Client: The target is a bacterial acylphosphatase: MPCLHCIVEGRVQGVGFRYFAENQALALGLSGWVRNLRDGSVETEAEGPREALEQYLAALRRGPAFARVSALRETWSEAEGRLQGFRVERTL

The starting minibinder is: QDYIEELEKIAESEPGIREILEKIKEYREKFGLKDPKDYDEVPIDDKEFHELMRKLQKLLDERRANQ

Backbone model:
Amino acid sequence: MPCLHCIVEGRVQGVGFRYFAENQALALGLSGWVRNLRDGSVETEAEGPREALEQYLAALRRGPAFARVSALRETWSEAEGRLQGFRVERTL
Amino acid sequence: QDYIEELEKIAESEPGIREILEKIKEYREKFGLKDPKDYDEVPIDDKEFHELMRKLQKLLDERRANQ
Repeated sequence: MPCLHCIVEGRVQGVGFRYFAENQALALGLSGWVRNLRDGSVETEAEGPREALEQYLAALRRGPAFARVSALRETWSEAEGRLQGFRVERTL
Repeated sequence: QDYIEELEKIAESEPGIREILEKIKEYREKFGLKDPKDYDEVPIDDKEFHELMRKLQKLLDERRANQ
């Protein structure tokens, strides 16, 4: 089962991005998390079927209405299916 | 233009969004959340507040898709 990790850059904090990502992940049946980073980016990790992860990735590239995604760095790996549910994490 | 100002403009013509925003404002006052950037933060671990924020974002996304 694949795992997708993304760093999303741009005007992506303070625009509802994390709730947008959560809604997308829940609708696609994905497990994982999303958080803000102190450098202004959004970081997310999701596990699930490849097709669902591709849809999640496409959604992240669009972002919510008030976001402007300028860059997205994606990394694919193999997951062991340890994540349960999808969570919005606190900014570190 | 900040995020809150845009939400208020949308709420003028979207009763469902206005209702949710009013509930979110009540929660913010209850928990003393006065900074506009807290709209994007998860400042409290409260199920109902979290679901209000999720519902707000879902409605905004649906509105965007219908334009």

Consultant: Every structure and binding effect we discuss is a computed prediction, not a measurement.

Client: How does R64M stack up against the starting design, our baseline?

Consultant: Roughly level in predicted binding. In the binder's third helix, R64 hydrogen-bonds to the backbone of target G63 and rests against target A65. Methionine keeps only the A65 contact, suggesting that the bond is dispensable. R64 stays.

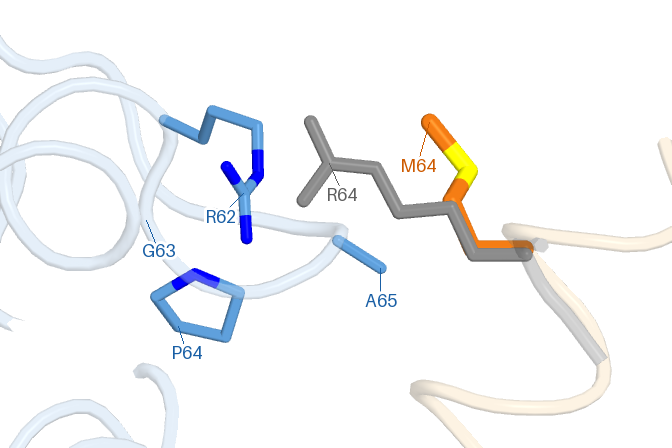
R64M near target R62, G63, P64 and A65, with the old side chain gray, the new one orange and target residues blue. Only one of the repeated predictions is pictured each time, with dashes for its possible hydrogen bonds; the text follows the consensus of the predictions, so the two can differ.

Client: What is your verdict on H50K: help, hindrance or neither?

Consultant: A predicted hindrance. H50, also in the third helix, lies against target Y19 and V88 and hydrogen-bonds to target E22. Lysine only grazes Y19. Its charge might seem suited to E22, but a flexible chain apparently cannot replace the ring's fit.

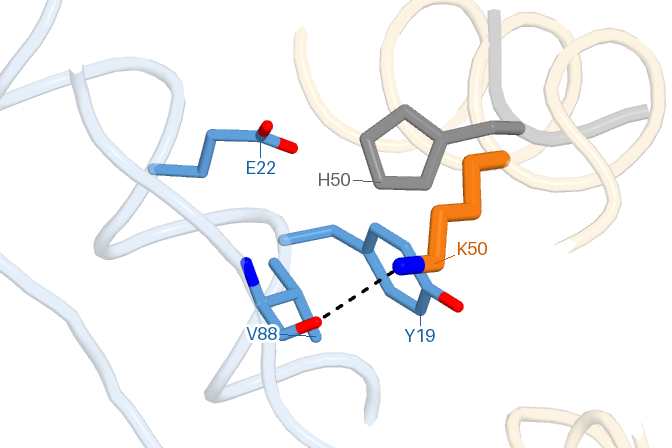
H50K with target Y19, E22 and V88.

Client: Should I expect L60K to boost binding?

Consultant: No, expect a steep decline. Third-helix L60 only brushes target F66, yet the lysine variant has no reliably modelled binding position. That light contact hardly explains the loss; perhaps the charge disturbs nonpolar packing nearby.

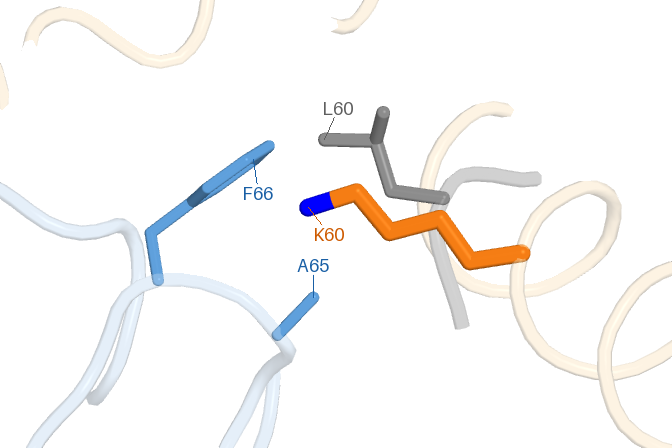
L60K beside target A65 and F66.

Client: Any binding penalty from Q57M?

Consultant: None; a gain is predicted, and this becomes the baseline. Third-helix Q57 sits against target G16, Y19 and F20. Methionine keeps these and adds target P64, while binder L7 meets target F66. A flexible, nonpolar chain probably suits this hydrophobic patch better than a polar amide.

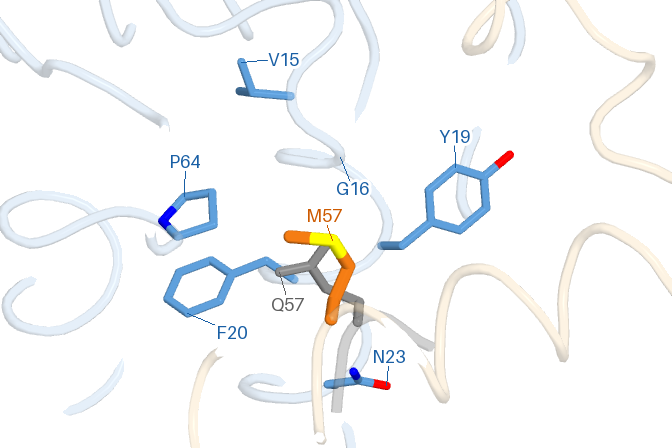
Q57M among target V15, G16, Y19, F20, N23 and P64.

Client: Is it correct to say that Y3F outperforms the baseline?

Consultant: It does in the predictions, so F3 is carried forward. In the first helix, Y3 touches target G14, V15 and F66. Phenylalanine keeps V15 and F66, and binder I10 replaces L7 against F66. Dropping the hydroxyl may suit these nonpolar neighbors, though a new hydrogen bond from binder E41 to target N36 could contribute.

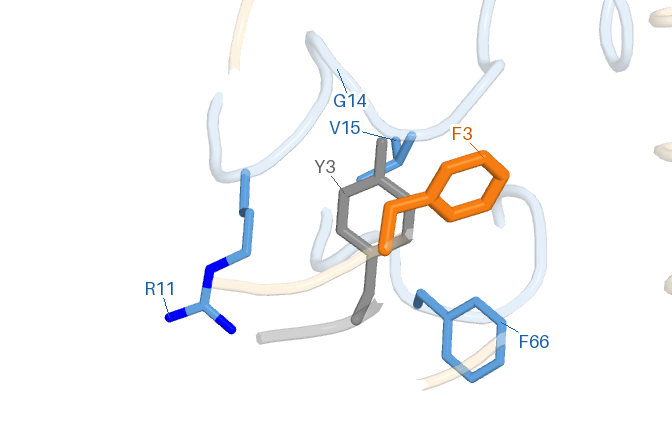
Y3F with target R11, G14, V15 and F66.

Client: How does R64G compare with the baseline?

Consultant: It falls behind in predicted binding. Here R64 lies along target R62, P64 and A65, despite R62's like charge, and bonds to the target's G63 backbone. Glycine makes no lasting contact. Since methionine was tolerated, the loss probably reflects missing bulk or glycine's tendency to loosen helices.

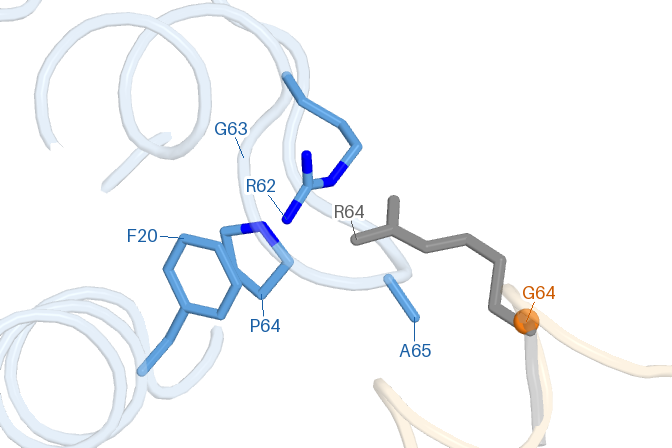
R64G near target F20, R62, G63, P64 and A65.

Client: Does M57F help, hinder or do neither?

Consultant: It is predicted to hinder. Phenylalanine retains target G16 and P64 and picks up V15, but gives up methionine's contacts with Y19 and F20. Binder F3 also loses target V15. Being hydrophobic seems insufficient here: a rigid ring may fit less well than a chain that bends.

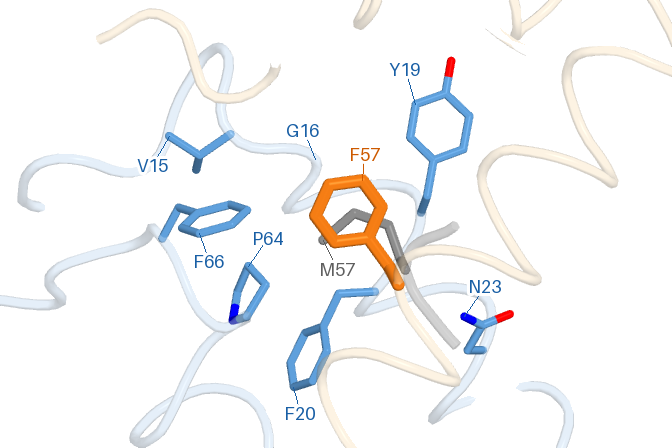
M57F among target V15, G16, Y19, F20, N23, P64 and F66.

Client: Is a boost likely from L60Q?

Consultant: No, expect a decline. In this baseline L60 packs against target F66, and so does glutamine, so a lost contact there is not the cause. Together with the lysine result, this suggests the position needs a nonpolar side chain.

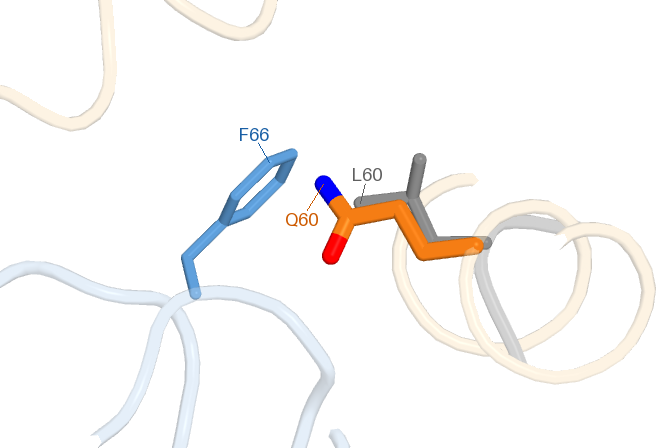
L60Q beside target F66.

Client: Does E41A carry a binding penalty?

Consultant: None is predicted, and no bonus either, so E41 stays. From a binder loop, it forms a salt bridge with target R18 and hydrogen bonds with target N36 and T91. Alanine loses them all. Such polar contacts may earn little because water is a competing partner.

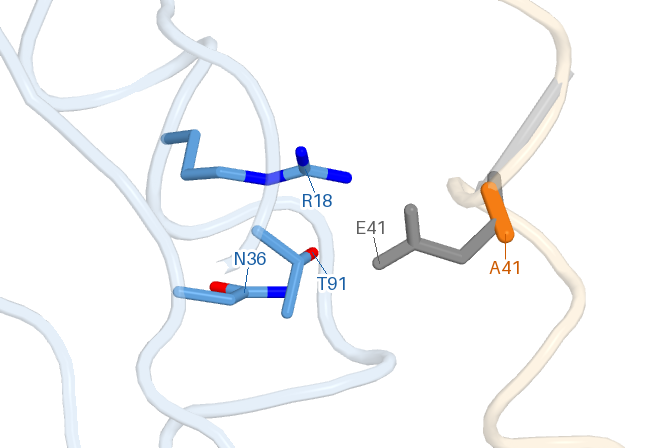
E41A with target R18, N36 and T91.

Client: Would you say E6R/D40S outperforms the baseline?

Consultant: No, predicted binding is on par, and neither is kept. In the first helix, R6 retains E6's packing on target F66 and bonds to its backbone, but approaches the like-charged target R11. In the loop, S40 loses D40's salt bridge and backbone hydrogen bond with target R18. Gains and losses may cancel; the pair cannot tell us.

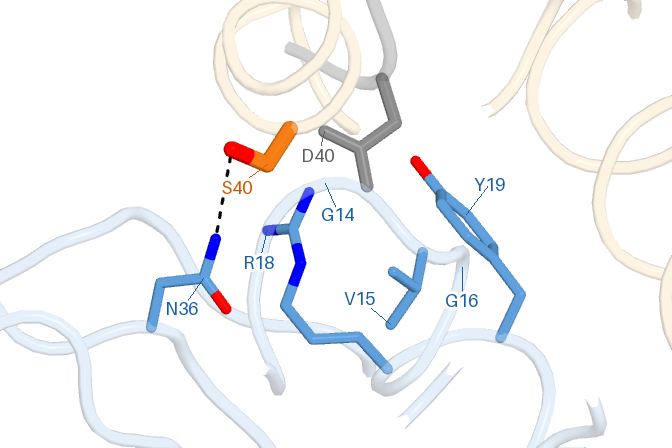
D40S near target G14, V15, G16, R18, Y19 and N36.

Client: Where does M57R stand against the baseline?

Consultant: Far behind in the predictions. Methionine nestles among target G16, Y19, F20 and P64, whereas the arginine variant yields no trustworthy complex. Burying a charge in that nonpolar patch is probably too costly.

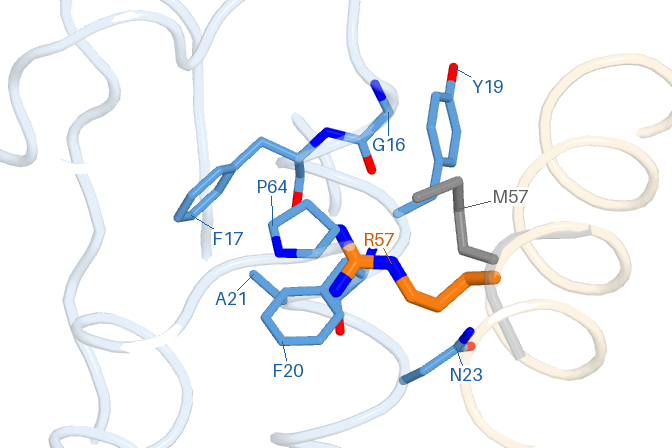
M57R laid onto the earlier design's pose, with target G16, F17, Y19, F20, A21, N23 and P64.

Client: Your verdict on D61P?

Consultant: A severe predicted hindrance. Third-helix D61 hydrogen-bonds to target Q24; proline instead makes a backbone contact with target A65. Binder R64 loses target G63 and P64, while binder E62 moves onto target F20 and Q24. Proline lacks the amide hydrogen a helix needs, so it probably distorts this end.

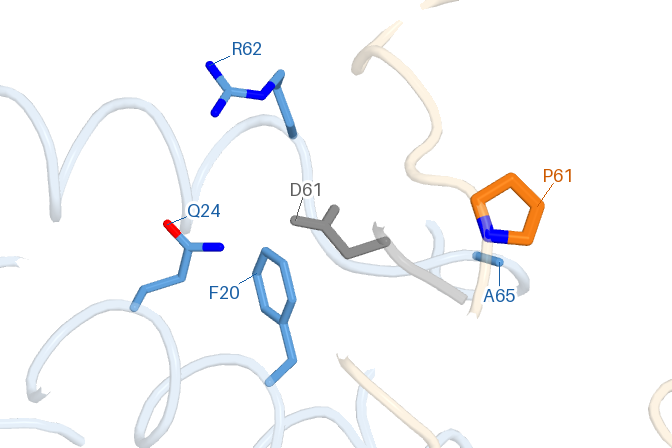
D61P with target F20, Q24, R62 and A65.

Client: Should I expect D40E/L60K to improve binding?

Consultant: No, expect a large drop. D40 holds target R18 and L60 touches target F66, but the variant has no dependable docked arrangement. L60K did the same alone in an earlier step, so it could account for everything, leaving D40E's effect unknown.

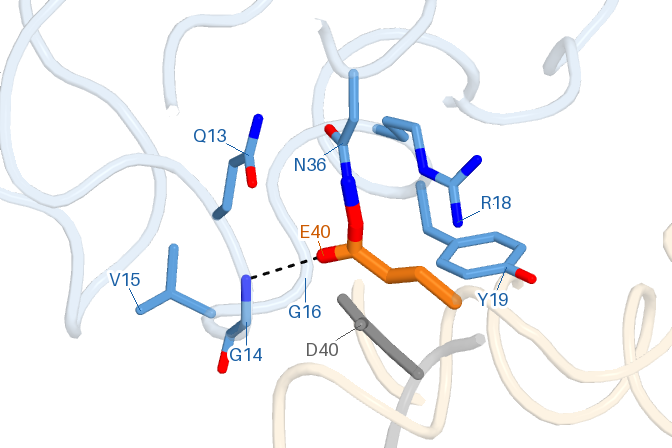
D40E near target Q13, G14, V15, G16, R18, Y19 and N36.

Client: Is there any cost to binding from H50F?

Consultant: Yes, a heavy predicted penalty. Phenylalanine still meets target Y19 and V88, but loses histidine's packing and hydrogen bond with target E22. Binder R54 also loses a bond to target N23. The site seems to need a compact ring with a polar edge.

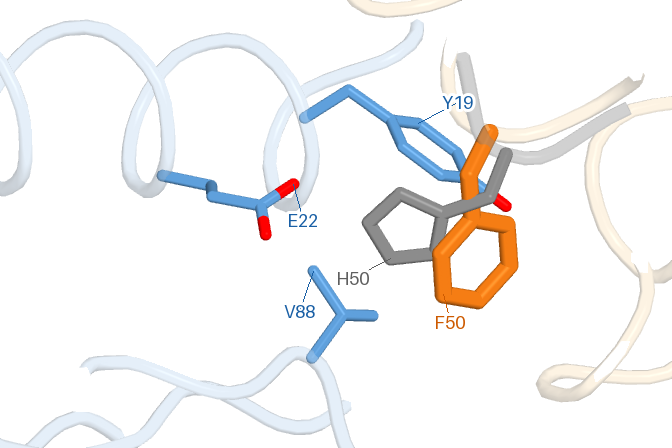
H50F with target Y19, E22 and V88.

Client: Is it fair to say E41D beats the baseline?

Consultant: No, they are computed to be on par, so nothing changes. The shorter aspartate keeps the hydrogen bond to target T91 but loses target R18 and N36. As with alanine, the salt bridge appears expendable.

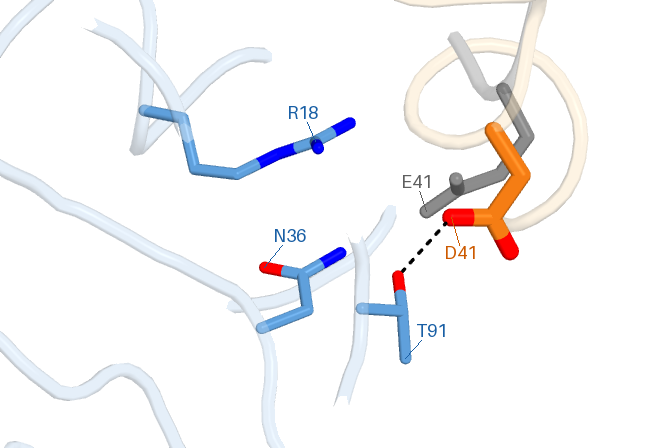
E41D with target R18, N36 and T91.

Client: How does F3Y/E41K measure up?

Consultant: About level in predicted binding, and neither is adopted. Tyrosine keeps target V15 and F66, and adds packing and a backbone hydrogen bond at target G14. Lysine loses all of E41's partners. Phenylalanine's earlier advantage does not show here, but the paired substitutions prevent saying why.

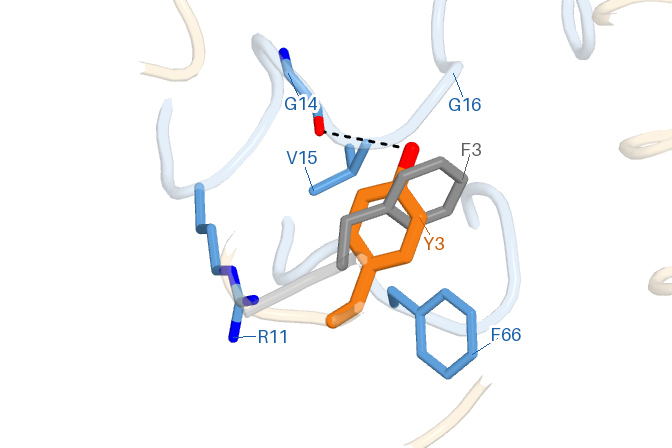
F3Y with target R11, G14, V15, G16 and F66.

Client: Is E41I/H50Y a help, a hindrance or neither?

Consultant: A major predicted hindrance. Isoleucine only skims target R18 and T91. Tyrosine preserves histidine's contacts with target Y19, E22 and V88, even the E22 hydrogen bond, so the contacts offer little explanation. Given the tolerance at binder position 41, I suspect the larger ring, though this step does not isolate it.

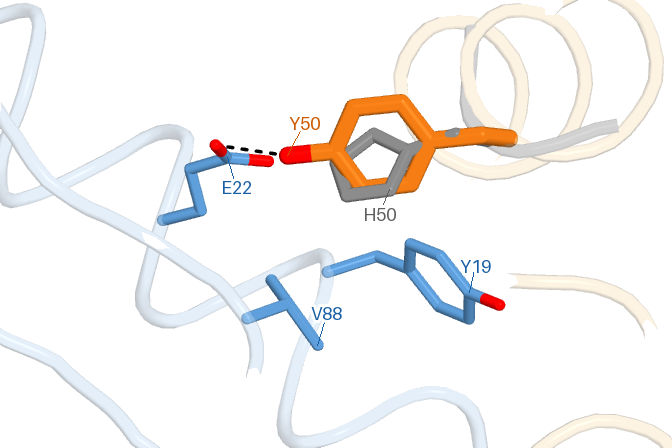
H50Y with target Y19, E22 and V88.

Client: Should I expect a boost from R54S/D61E?

Consultant: Yes, a boost is predicted, and both are kept. In the third helix, S54 gives up R54's packing on target Y19 and E22 and the E22 salt bridge, retaining a backbone hydrogen bond with target N23. E61 trades D61's bond to target Q24 for packing on target F20. Binder K58 now touches target N23, and binder K37 forms a backbone bond with target G14. The binder may settle more snugly, but neither substitution can be credited alone.

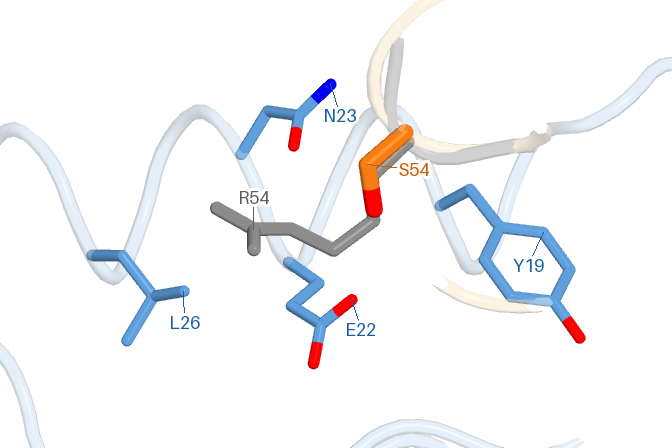
R54S with target Y19, E22, N23 and L26.

Client: Which design comes out best overall?

Consultant: That one, carrying Y3F/R54S/Q57M/D61E. It is predicted to bind far better than the start, with a confidently modelled interface. Its sequence is: QDFIEELEKIAESEPGIREILEKIKEYREKFGLKDPKDYDEVPIDDKEFHELMSKLMKLLEERRANQ

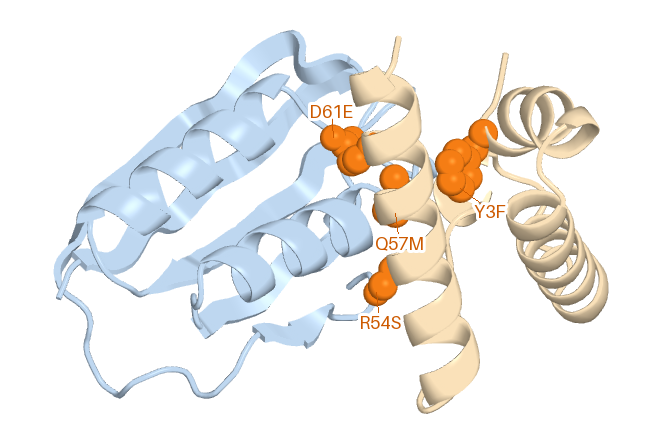
The final complex, target pale blue and binder pale orange, with side chains that differ from the start as orange spheres.

Client: What does this target want from a binder?

Consultant: The predictions favor nonpolar cover for two patches. Against target G16, Y19, F20 and P64, they favor flexible methionine at binder position 57. Around target V15 and F66, they favor an aromatic ring at binder position 3, with phenylalanine ahead in the direct comparison, and leucine at 60. Binder position 50 does best with histidine, which fits target Y19 and V88 while bonding to E22.

Elsewhere on the binder, a small serine at 54 and glutamate at 61 are favored as a pair, and 64 accepts a long side chain, charged or not. Loop residues D40 and E41 pair with target R18, but those salt bridges appear less important, especially E41's.

The predictions argue against positive charge at 57 or 60, glutamine at either, phenylalanine at 57, lysine or larger rings at 50, proline at 61 and glycine at 64.